# A Helical Minibinder on a Tateyamaria DUF1993 Protein

The surface covered by this binder is a greasy groove with an acidic rim. Two helices of the target line it with methionine, leucine and phenylalanine side chains, while aspartates and glutamates stand along its edges and in the neighboring loops. The target is a DUF1993 domain-containing protein from Tateyamaria, and the binder is a minibinder of 73 residues.

Target sequence: MDLYDATIPPLKRLTDAVGRLLDCLDDPARLEERLAPDSFTAAEHFCVALGYVARTVMPLMGDEVPEMPMDTDPGAILALAHDMRFLLDQLDRSALDGAERRKISHVAGEAELTQTGRDYALLYALPNAQFHLTLAYATVRMAGARVGKGDLDGFHIYSPGTSLVSDTPLN

Starting binder sequence: EFNLYELASFSAEELEEFIKKELKRFTKYGLYAIYALLKHLDPDIFSKPNFKNKEDIIEFIRKALLELFRRRR

Computed backbone of the complex, before any changes:
Amino acid sequence: MDLYDATIPPLKRLTDAVGRLLDCLDDPARLEERLAPDSFTAAEHFCVALGYVARTVMPLMGDEVPEMPMDTDPGAILALAHDMRFLLDQLDRSALDGAERRKISHVAGEAELTQTGRDYALLYALPNAQFHLTLAYATVRMAGARVGKGDLDGFHIYSPGTSLVSDTPLN
Amino acid sequence: EFNLYELASFSAEELEEFIKKELKRFTKYGLYAIYALLKHLDPDIFSKPNFKNKEDIIEFIRKALLELFRRRR
Repeated sequence: MDLYDATIPPLKRLTDAVGRLLDCLDDPARLEERLAPDSFTAAEHFCVALGYVARTVMPLMGDEVPEMPMDTDPGAILALAHDMRFLLDQLDRSALDGAERRKISHVAGEAELTQTGRDYALLYALPNAQFHLTLAYATVRMAGARVGKGDLDGFHIYSPGTSLVSDTPLN
Repeated sequence: EFNLYELASFSAEELEEFIKKELKRFTKYGLYAIYALLKHLDPDIFSKPNFKNKEDIIEFIRKALLELFRRRR
């Protein structure tokens, strides 16, 4: 599987998941909740998850790692999701030519890292995108949003009233 | 819905409409991403400026797209 096939479809699914999760919110105030006092809000997690779309593909195209977006207004988050999906829809496979071996220098917190494009995308950028998407999901769910695993992953389907803490077979 | 890959086939009128209307619909972050893609398509025209706000990015993209269109002739 080449780097394009390993990165672009997963990122497209991440942008779709943000749209789906936002559509499930009965109350935008749930976006202001946090799992812990030192955690991002759900809105901030959504912003950063979407920011990792560009933070994955731009360095793979040979550009610098972009700054994180932090406009937490719900309309701004949705607009960002559409823009990131637009970017992914425009990317031709040739945009990633030479990316697998290209050295990418970036900073993670205080750590200065240099990775190949393959390691940067698969070991750092995609896992961090998923981390923030999952925490956004968990935060809004804990705050009372009626979202489930299928709303996050786009694959699972449950009957109404299914509980994940029961002995109900899930696979 | 428009496709940036199709910019090479735009008429001058289509390109002007894209610049005036479509760029304004993007977030600042989305404009950074559009700039990176356009830079990939023509690295000689599209360098990385120090963007301070959304309007700076739009103006830079506007100038670069008009120059790209002019050279295509």

All structures and outcomes below were computed: each effect is an interface score from a structure prediction model, and no experiment has confirmed any of them.

In the starting pose, helix 2 of the binder lay along the groove. Its Ala36 met target Met58, its Leu37 met target Gln90 and Leu91, and its Lys39 formed a salt bridge with target Asp63. At the helix start, binder Tyr29 spread over target Ala54, Pro66, Pro69, Leu80 and Met84. The loop before it placed Phe26 and Thr27 beside target Asp83, and the N-terminal segment ran past target Phe86 and Gln90.

## The N-terminal segment and the Phe86 corner

The first candidate carried N3K, in the binder's N-terminal loop. It was predicted to be neutral, and the working design stayed as it was. Asn3 had only grazed target Gln90, whereas Lys3 formed a hydrogen bond through its side chain to the backbone of target Asp89. One new polar contact at the edge apparently added little.

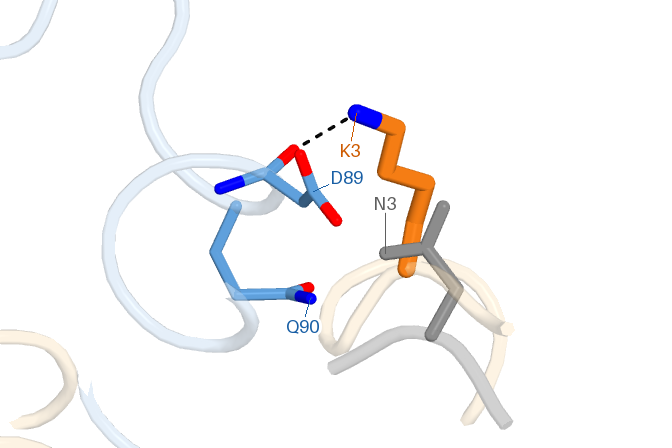
Close-up of N3K with target residues Asp89 and Gln90; the old side chain is gray, the new one orange and the target's residues blue. In every panel, a dashed line is a polar contact in that particular model; the text follows the consensus of the predictions, so the two can differ.

The next candidate carried F26M, in the loop between helices 1 and 2. Here the model gave a predicted gain, and the change joined the working design. Met26 touched the same target residues as Phe26 had, Asp83 and Phe86. Binder Phe18 and Glu22 now reached target Phe86 as well, while Phe2 and Leu4 let go of it. Perhaps the slimmer, flexible methionine left more room around that ring.

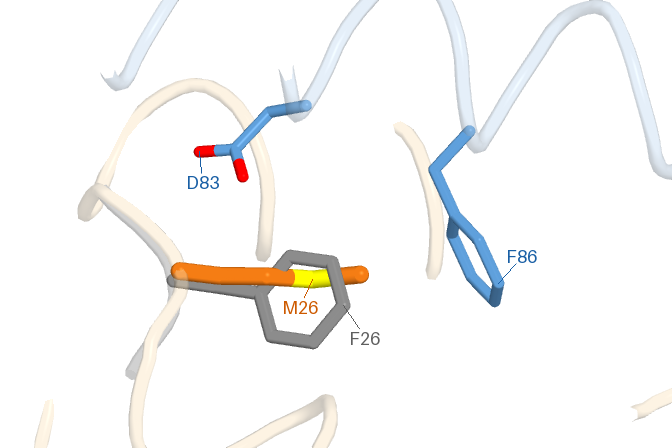
Close-up of F26M with target residues Asp83 and Phe86.

E1M altered the binder's first residue. The candidate was less likely to bind, by the model, and was not adopted. Glu1 had made no lasting contact with the target, and Met1 merely brushed target Asp89. Such slender contacts do not explain the loss.

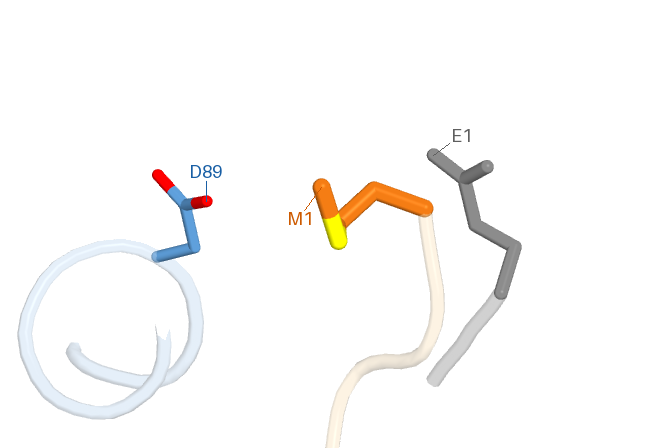
Close-up of E1M with target residue Asp89, the old binder laid onto the new pose.

## The middle of helix 2

L37I/K48Y paired a change in helix 2 with one in the loop that follows it. Predicted affinity fell sharply, and the working design was kept. Ile37 still sat among target Met61, Leu87 and Gln90, and even added Leu91. Tyr48, however, had no lasting contact, where Lys48 had formed a salt bridge with target Glu64. Losing that charge pair may have hurt, but the two changes were not separated.

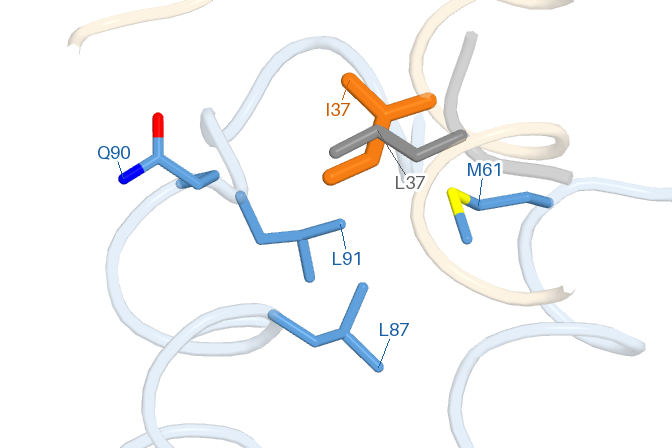
Close-up of L37I with target residues Met61, Leu87, Gln90 and Leu91.

A36V came next, on the helix 2 face that meets target Met58. It was predicted to be strongly deleterious, so Ala36 stayed. Val36 kept Met58 and added target Asp63, yet binder Phe18 and Glu22 lost target Phe86, and Tyr29 lost its hydrogen bond to the backbone of target Gly51. The bulkier, branched side chain may have fitted poorly in this tight spot.

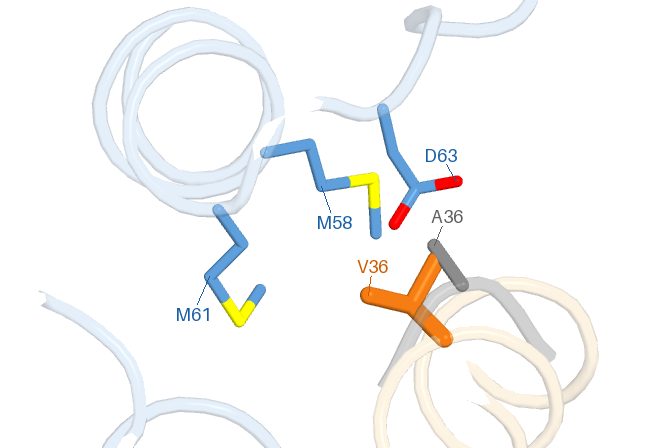
Close-up of A36V with target residues Met58, Met61 and Asp63.

## Tyr5 and the outlying loops

Y5K replaced an aromatic residue of the N-terminal loop with a charged one. The model predicted a large loss, and the change was dropped. Tyr5 had rested against target Leu91 and Asp92; Lys5 kept only Asp92. A likely reason is that lysine offers no aromatic ring to cover Leu91, and its positive charge formed no salt bridge with Asp92 in the pose.

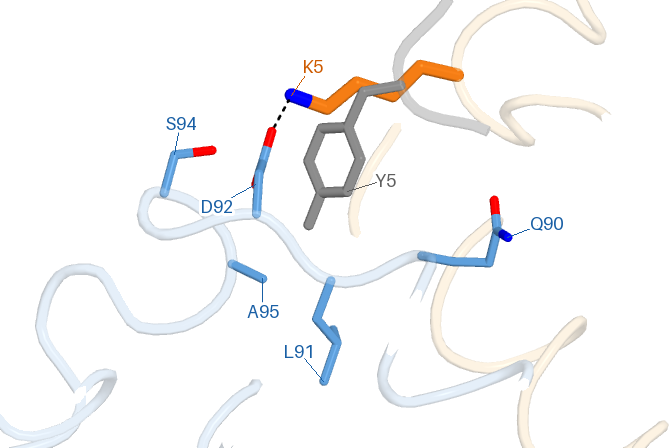
Close-up of Y5K with target residues Gln90, Leu91, Asp92, Ser94 and Ala95.

A8G/P49T changed two loop positions of the binder, neither in contact with the target. The pair was predicted to strengthen binding, and both changes entered the working design. Gly8 and Thr49 still touched nothing on the target. Elsewhere, the side chain of binder Tyr5 gained a hydrogen bond to target Asp92, and Ala36 came to rest against target Asp63. How the two changes might have brought this about is not visible in the contacts, nor is each one's share.

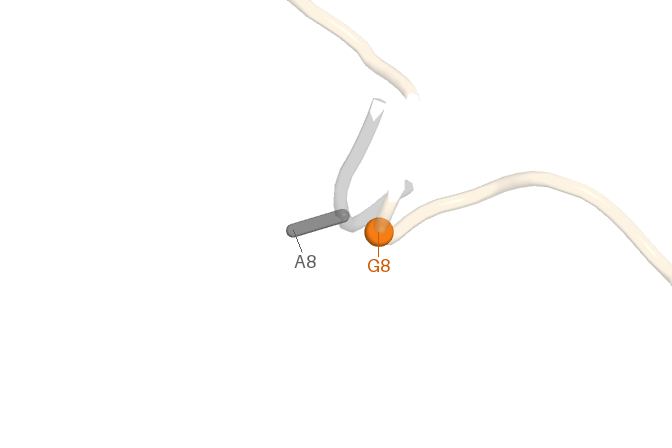
Close-up of A8G, with no target residue close enough to be drawn.

## The start of helix 2 and its Phe86 side

T27D/Y29L altered the last stretch of loop and the first turn of helix 2 together. The candidate was predicted to weaken binding, and the working design stood. Thr27 had bonded to target Asp83 through both backbone and side chain; Asp27 lost both bonds and put a second negative charge nearby. Leu29 kept target Ala54, Pro66 and Pro69 but gave up Gly51, Leu80 and Met84. Repulsion between the two aspartates is a plausible cause, though the leucine may have contributed.

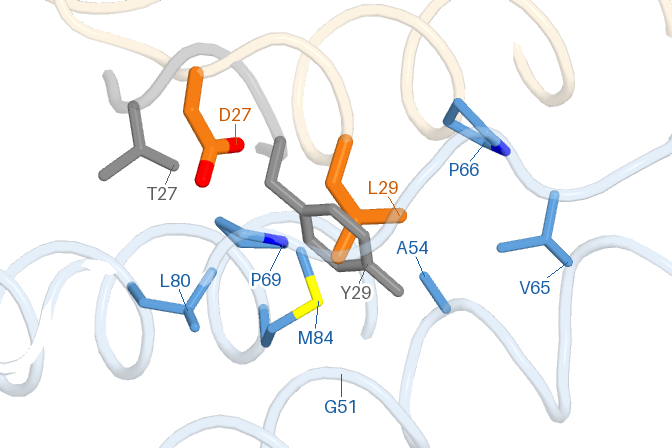
Close-up of T27D/Y29L with target residues Gly51, Ala54, Val65, Pro66, Pro69, Leu80 and Met84.

With I34V, one greasy side chain in helix 2 gave way to a slightly smaller one. The model saw practically no difference, and Ile34 was retained. Val34 still lay against target Phe86 but no longer reached target Leu87. Since both side chains are nonpolar and similar in shape, the small loss of reach seems to have been tolerated.

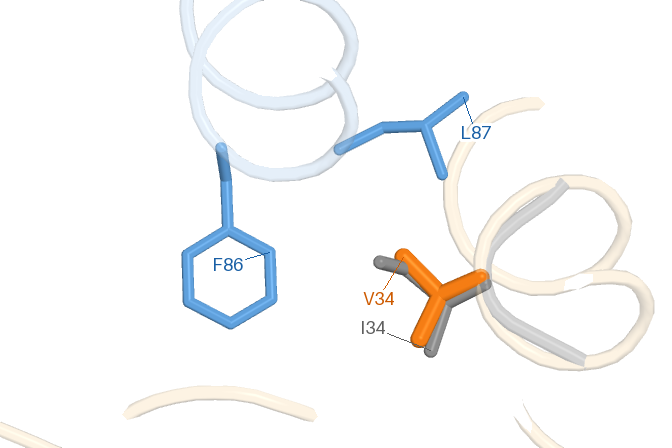
Close-up of I34V with target residues Phe86 and Leu87.

## Residues 3 and 25 at the edge

N3K was tried again, now on the altered working design. This time it was predicted to be deleterious, and Asn3 remained. As before, Lys3 traded a graze against target Gln90 for a hydrogen bond to the backbone of target Asp89. What differed was nearby: binder Tyr5 lost its side-chain hydrogen bonds to target Asp92. That may have offset the new bond, but the contacts do not settle it.

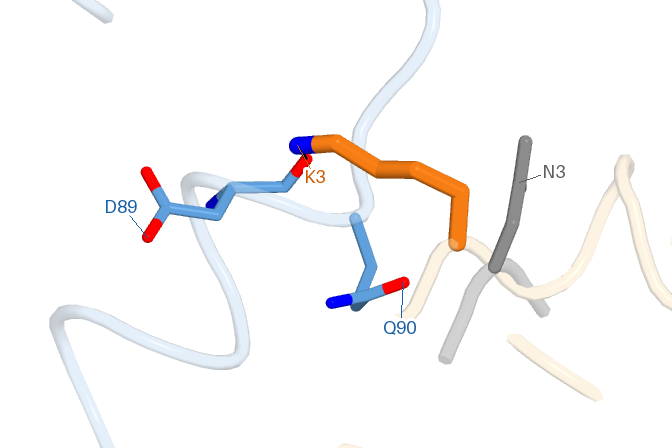
Close-up of N3K on the later working design, with target residues Asp89 and Gln90.

R25H sat near the end of helix 1. Predicted affinity neither rose nor fell appreciably, and Arg25 was kept. Neither side chain had a lasting contact with the target, which fits the flat result.

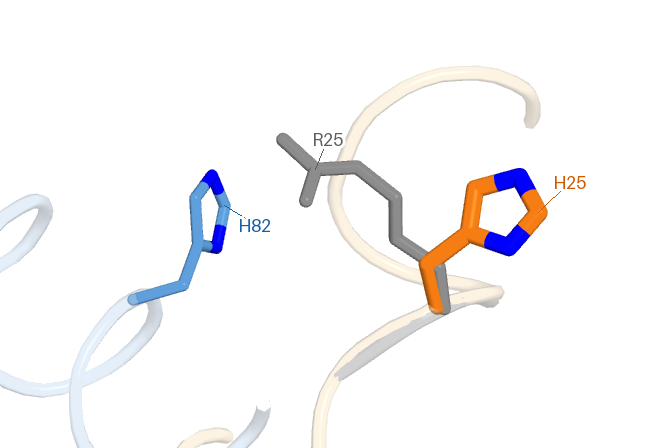
Close-up of R25H with target residue His82.

## The Met58 and Met61 side of helix 2

A36M put a long, unbranched side chain where alanine had been. It was predicted to be neutral, and the working design did not change. Met36 touched target Met58 and Asp63, just as Ala36 had. Binder His40 gained a hydrogen bond to the backbone of target Met61, while Tyr5 lost one to Asp92 and Tyr29 lost its contacts with Gly51. Flexible methionine could apparently be accommodated here, although it is larger than valine.

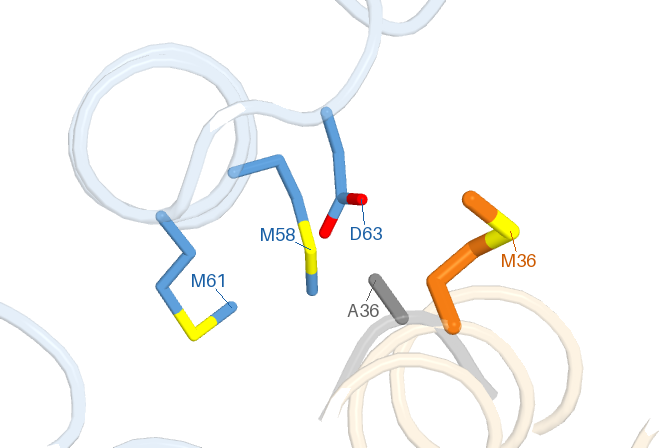
Close-up of A36M with target residues Met58, Met61 and Asp63.

L37H/K39L changed two nearby residues of helix 2. The predicted loss was large, and neither change was adopted; the model could not even place the two new side chains with confidence. Leu37 had been surrounded by target Met61, Leu87, Gln90 and Leu91, and Lys39 had held a salt bridge with target Asp63. Polar histidine suits a greasy pocket less well, and leucine cannot pair with an aspartate. Either could be to blame.

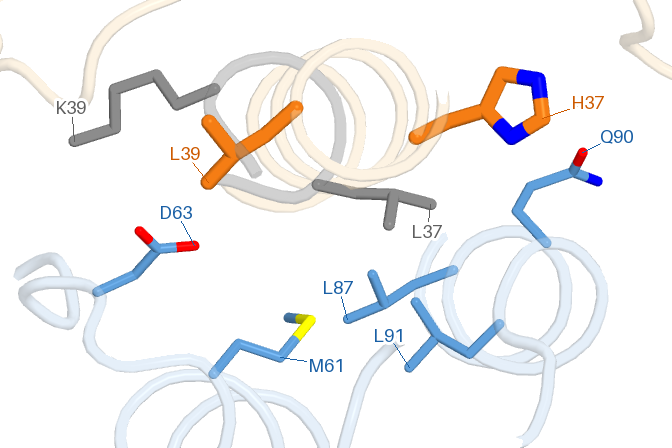
Close-up of L37H/K39L with target residues Met61, Asp63, Leu87, Gln90 and Leu91.

## From the loop into helix 2

M26L exchanged one nonpolar side chain for another in the loop. The candidate was far less likely to bind, by the model, and Met26 stayed. Leu26 touched the same target residues, Asp83 and Phe86. Farther off, the backbones of binder Phe2 and Leu4 lost their hydrogen bonds to target Gln90. Leucine is shorter and less flexible than methionine, which may matter here, but the direct contacts alone do not explain so large a drop.

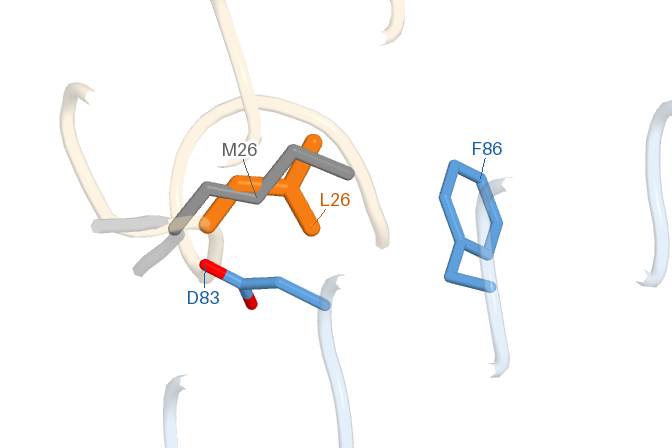
Close-up of M26L with target residues Asp83 and Phe86.

Y29P placed a proline in the first turn of helix 2. It brought a predicted gain and became part of the working design. Tyr29 had covered a broad patch and bonded to the backbone of target Gly51; Pro29 touched only target Met68, Pro69 and Leu80. Binder Arg25 gained a salt bridge with target Asp83, and Lys28 met Pro69, while Tyr5 lost its hydrogen bonds to Asp92. A compact nonpolar residue may simply sit more neatly against this patch.

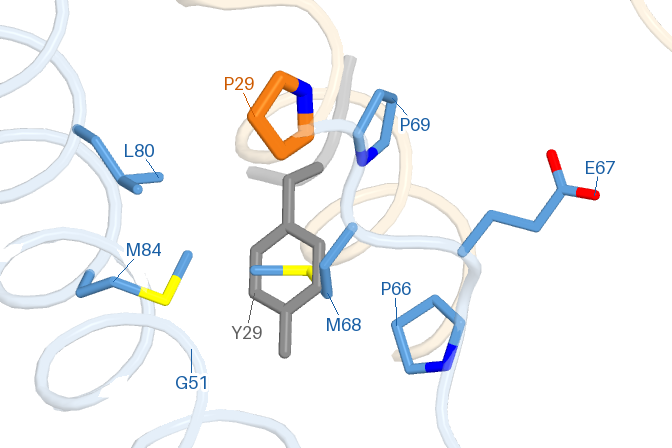
Close-up of Y29P with target residues Gly51, Pro66, Glu67, Met68, Pro69, Leu80 and Met84.

R25G/A36V combined a change in helix 1 with one in helix 2. Together they were predicted to be severely deleterious, and the working design was left alone. Gly25 could not form the salt bridge that Arg25 had made with target Asp83. Val36 exchanged target Pro66 for Asp63 while keeping Met58. The pair hides each share, but A36V alone had already brought a large predicted loss.

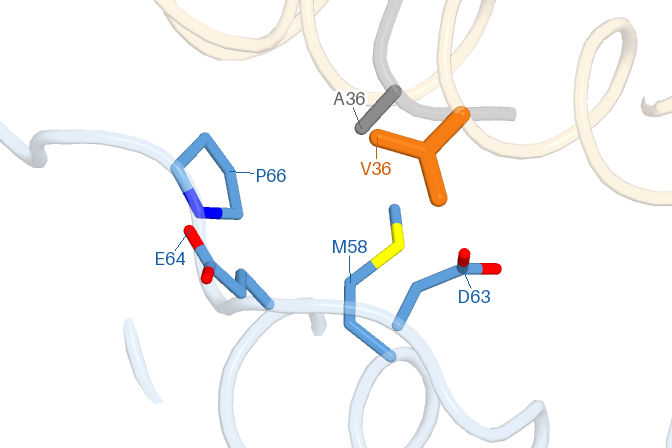
Close-up of A36V from the R25G/A36V candidate, with target residues Met58, Asp63, Glu64 and Pro66.

R25G was then tried by itself. It was predicted to make almost no difference, and Arg25 was kept. The salt bridge with target Asp83 vanished again, so that charge pair seems to count for little, perhaps because it lies at the solvent-exposed edge. The result also points to A36V as the main fault in the preceding pair.

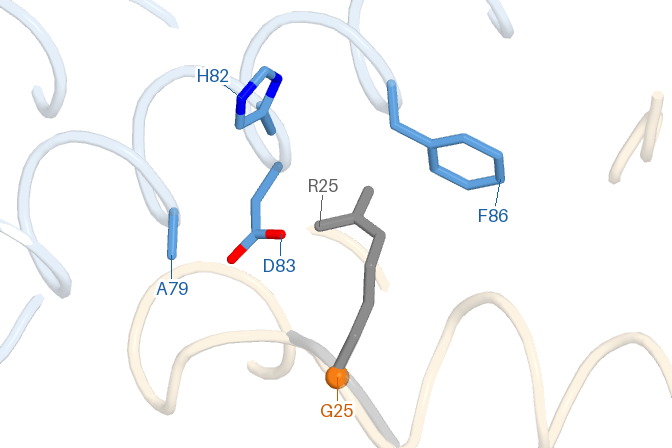
Close-up of R25G with target residues Ala79, His82, Asp83 and Phe86.

## The finished interface

The best design overall was the Y29P candidate, which also carried F26M and A8G/P49T. Its predicted gain over the starting binder was large.

Final binder sequence: EFNLYELGSFSAEELEEFIKKELKRMTKPGLYAIYALLKHLDPDIFSKTNFKNKEDIIEFIRKALLELFRRRR

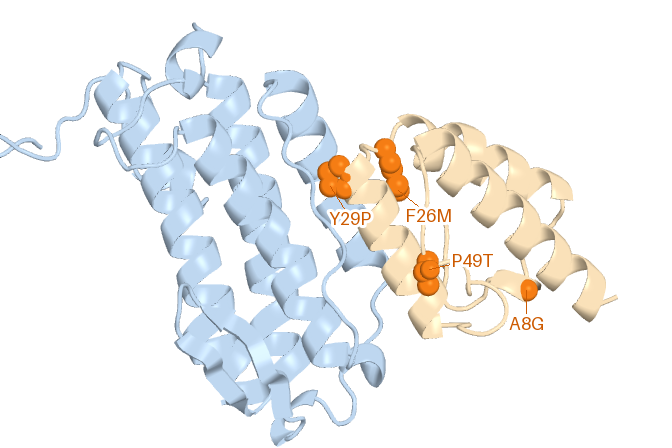
The whole final complex, target pale blue and binder pale orange, with the side chains that differ from the start as orange spheres.

## What this surface wants from a binder

The predictions favor a nonpolar helix along the groove. Leu37 lies at its center, among target Met61, Leu87, Gln90 and Leu91; both replacements there came with large predicted losses, though always alongside a second change. Position 34 needs a greasy side chain against target Phe86, and isoleucine or valine will do. Position 36 accepts alanine or methionine, but valine is best avoided.

Beside target Asp83 and Phe86, methionine at position 26 was favored over both phenylalanine and leucine. Thr27 is worth keeping for its bonds to Asp83, and an added negative charge there is a risk, though it was tested only with Y29L. At position 29, compact proline was favored over tyrosine.

Position 5 wants tyrosine's aromatic ring near target Leu91 and Asp92 rather than lysine; its hydrogen bonds to Asp92 seem dispensable, since the best design lacks them. Positive charge suits the acidic rim in principle, but it is no guarantee: the Arg25 salt bridge could go at almost no predicted cost, Lys3 never helped, and the worth of Lys39 and Lys48 was never isolated. Glu1 was favored over methionine, and the gain from A8G/P49T is a reminder that residues outside the interface can matter for reasons the contacts do not show.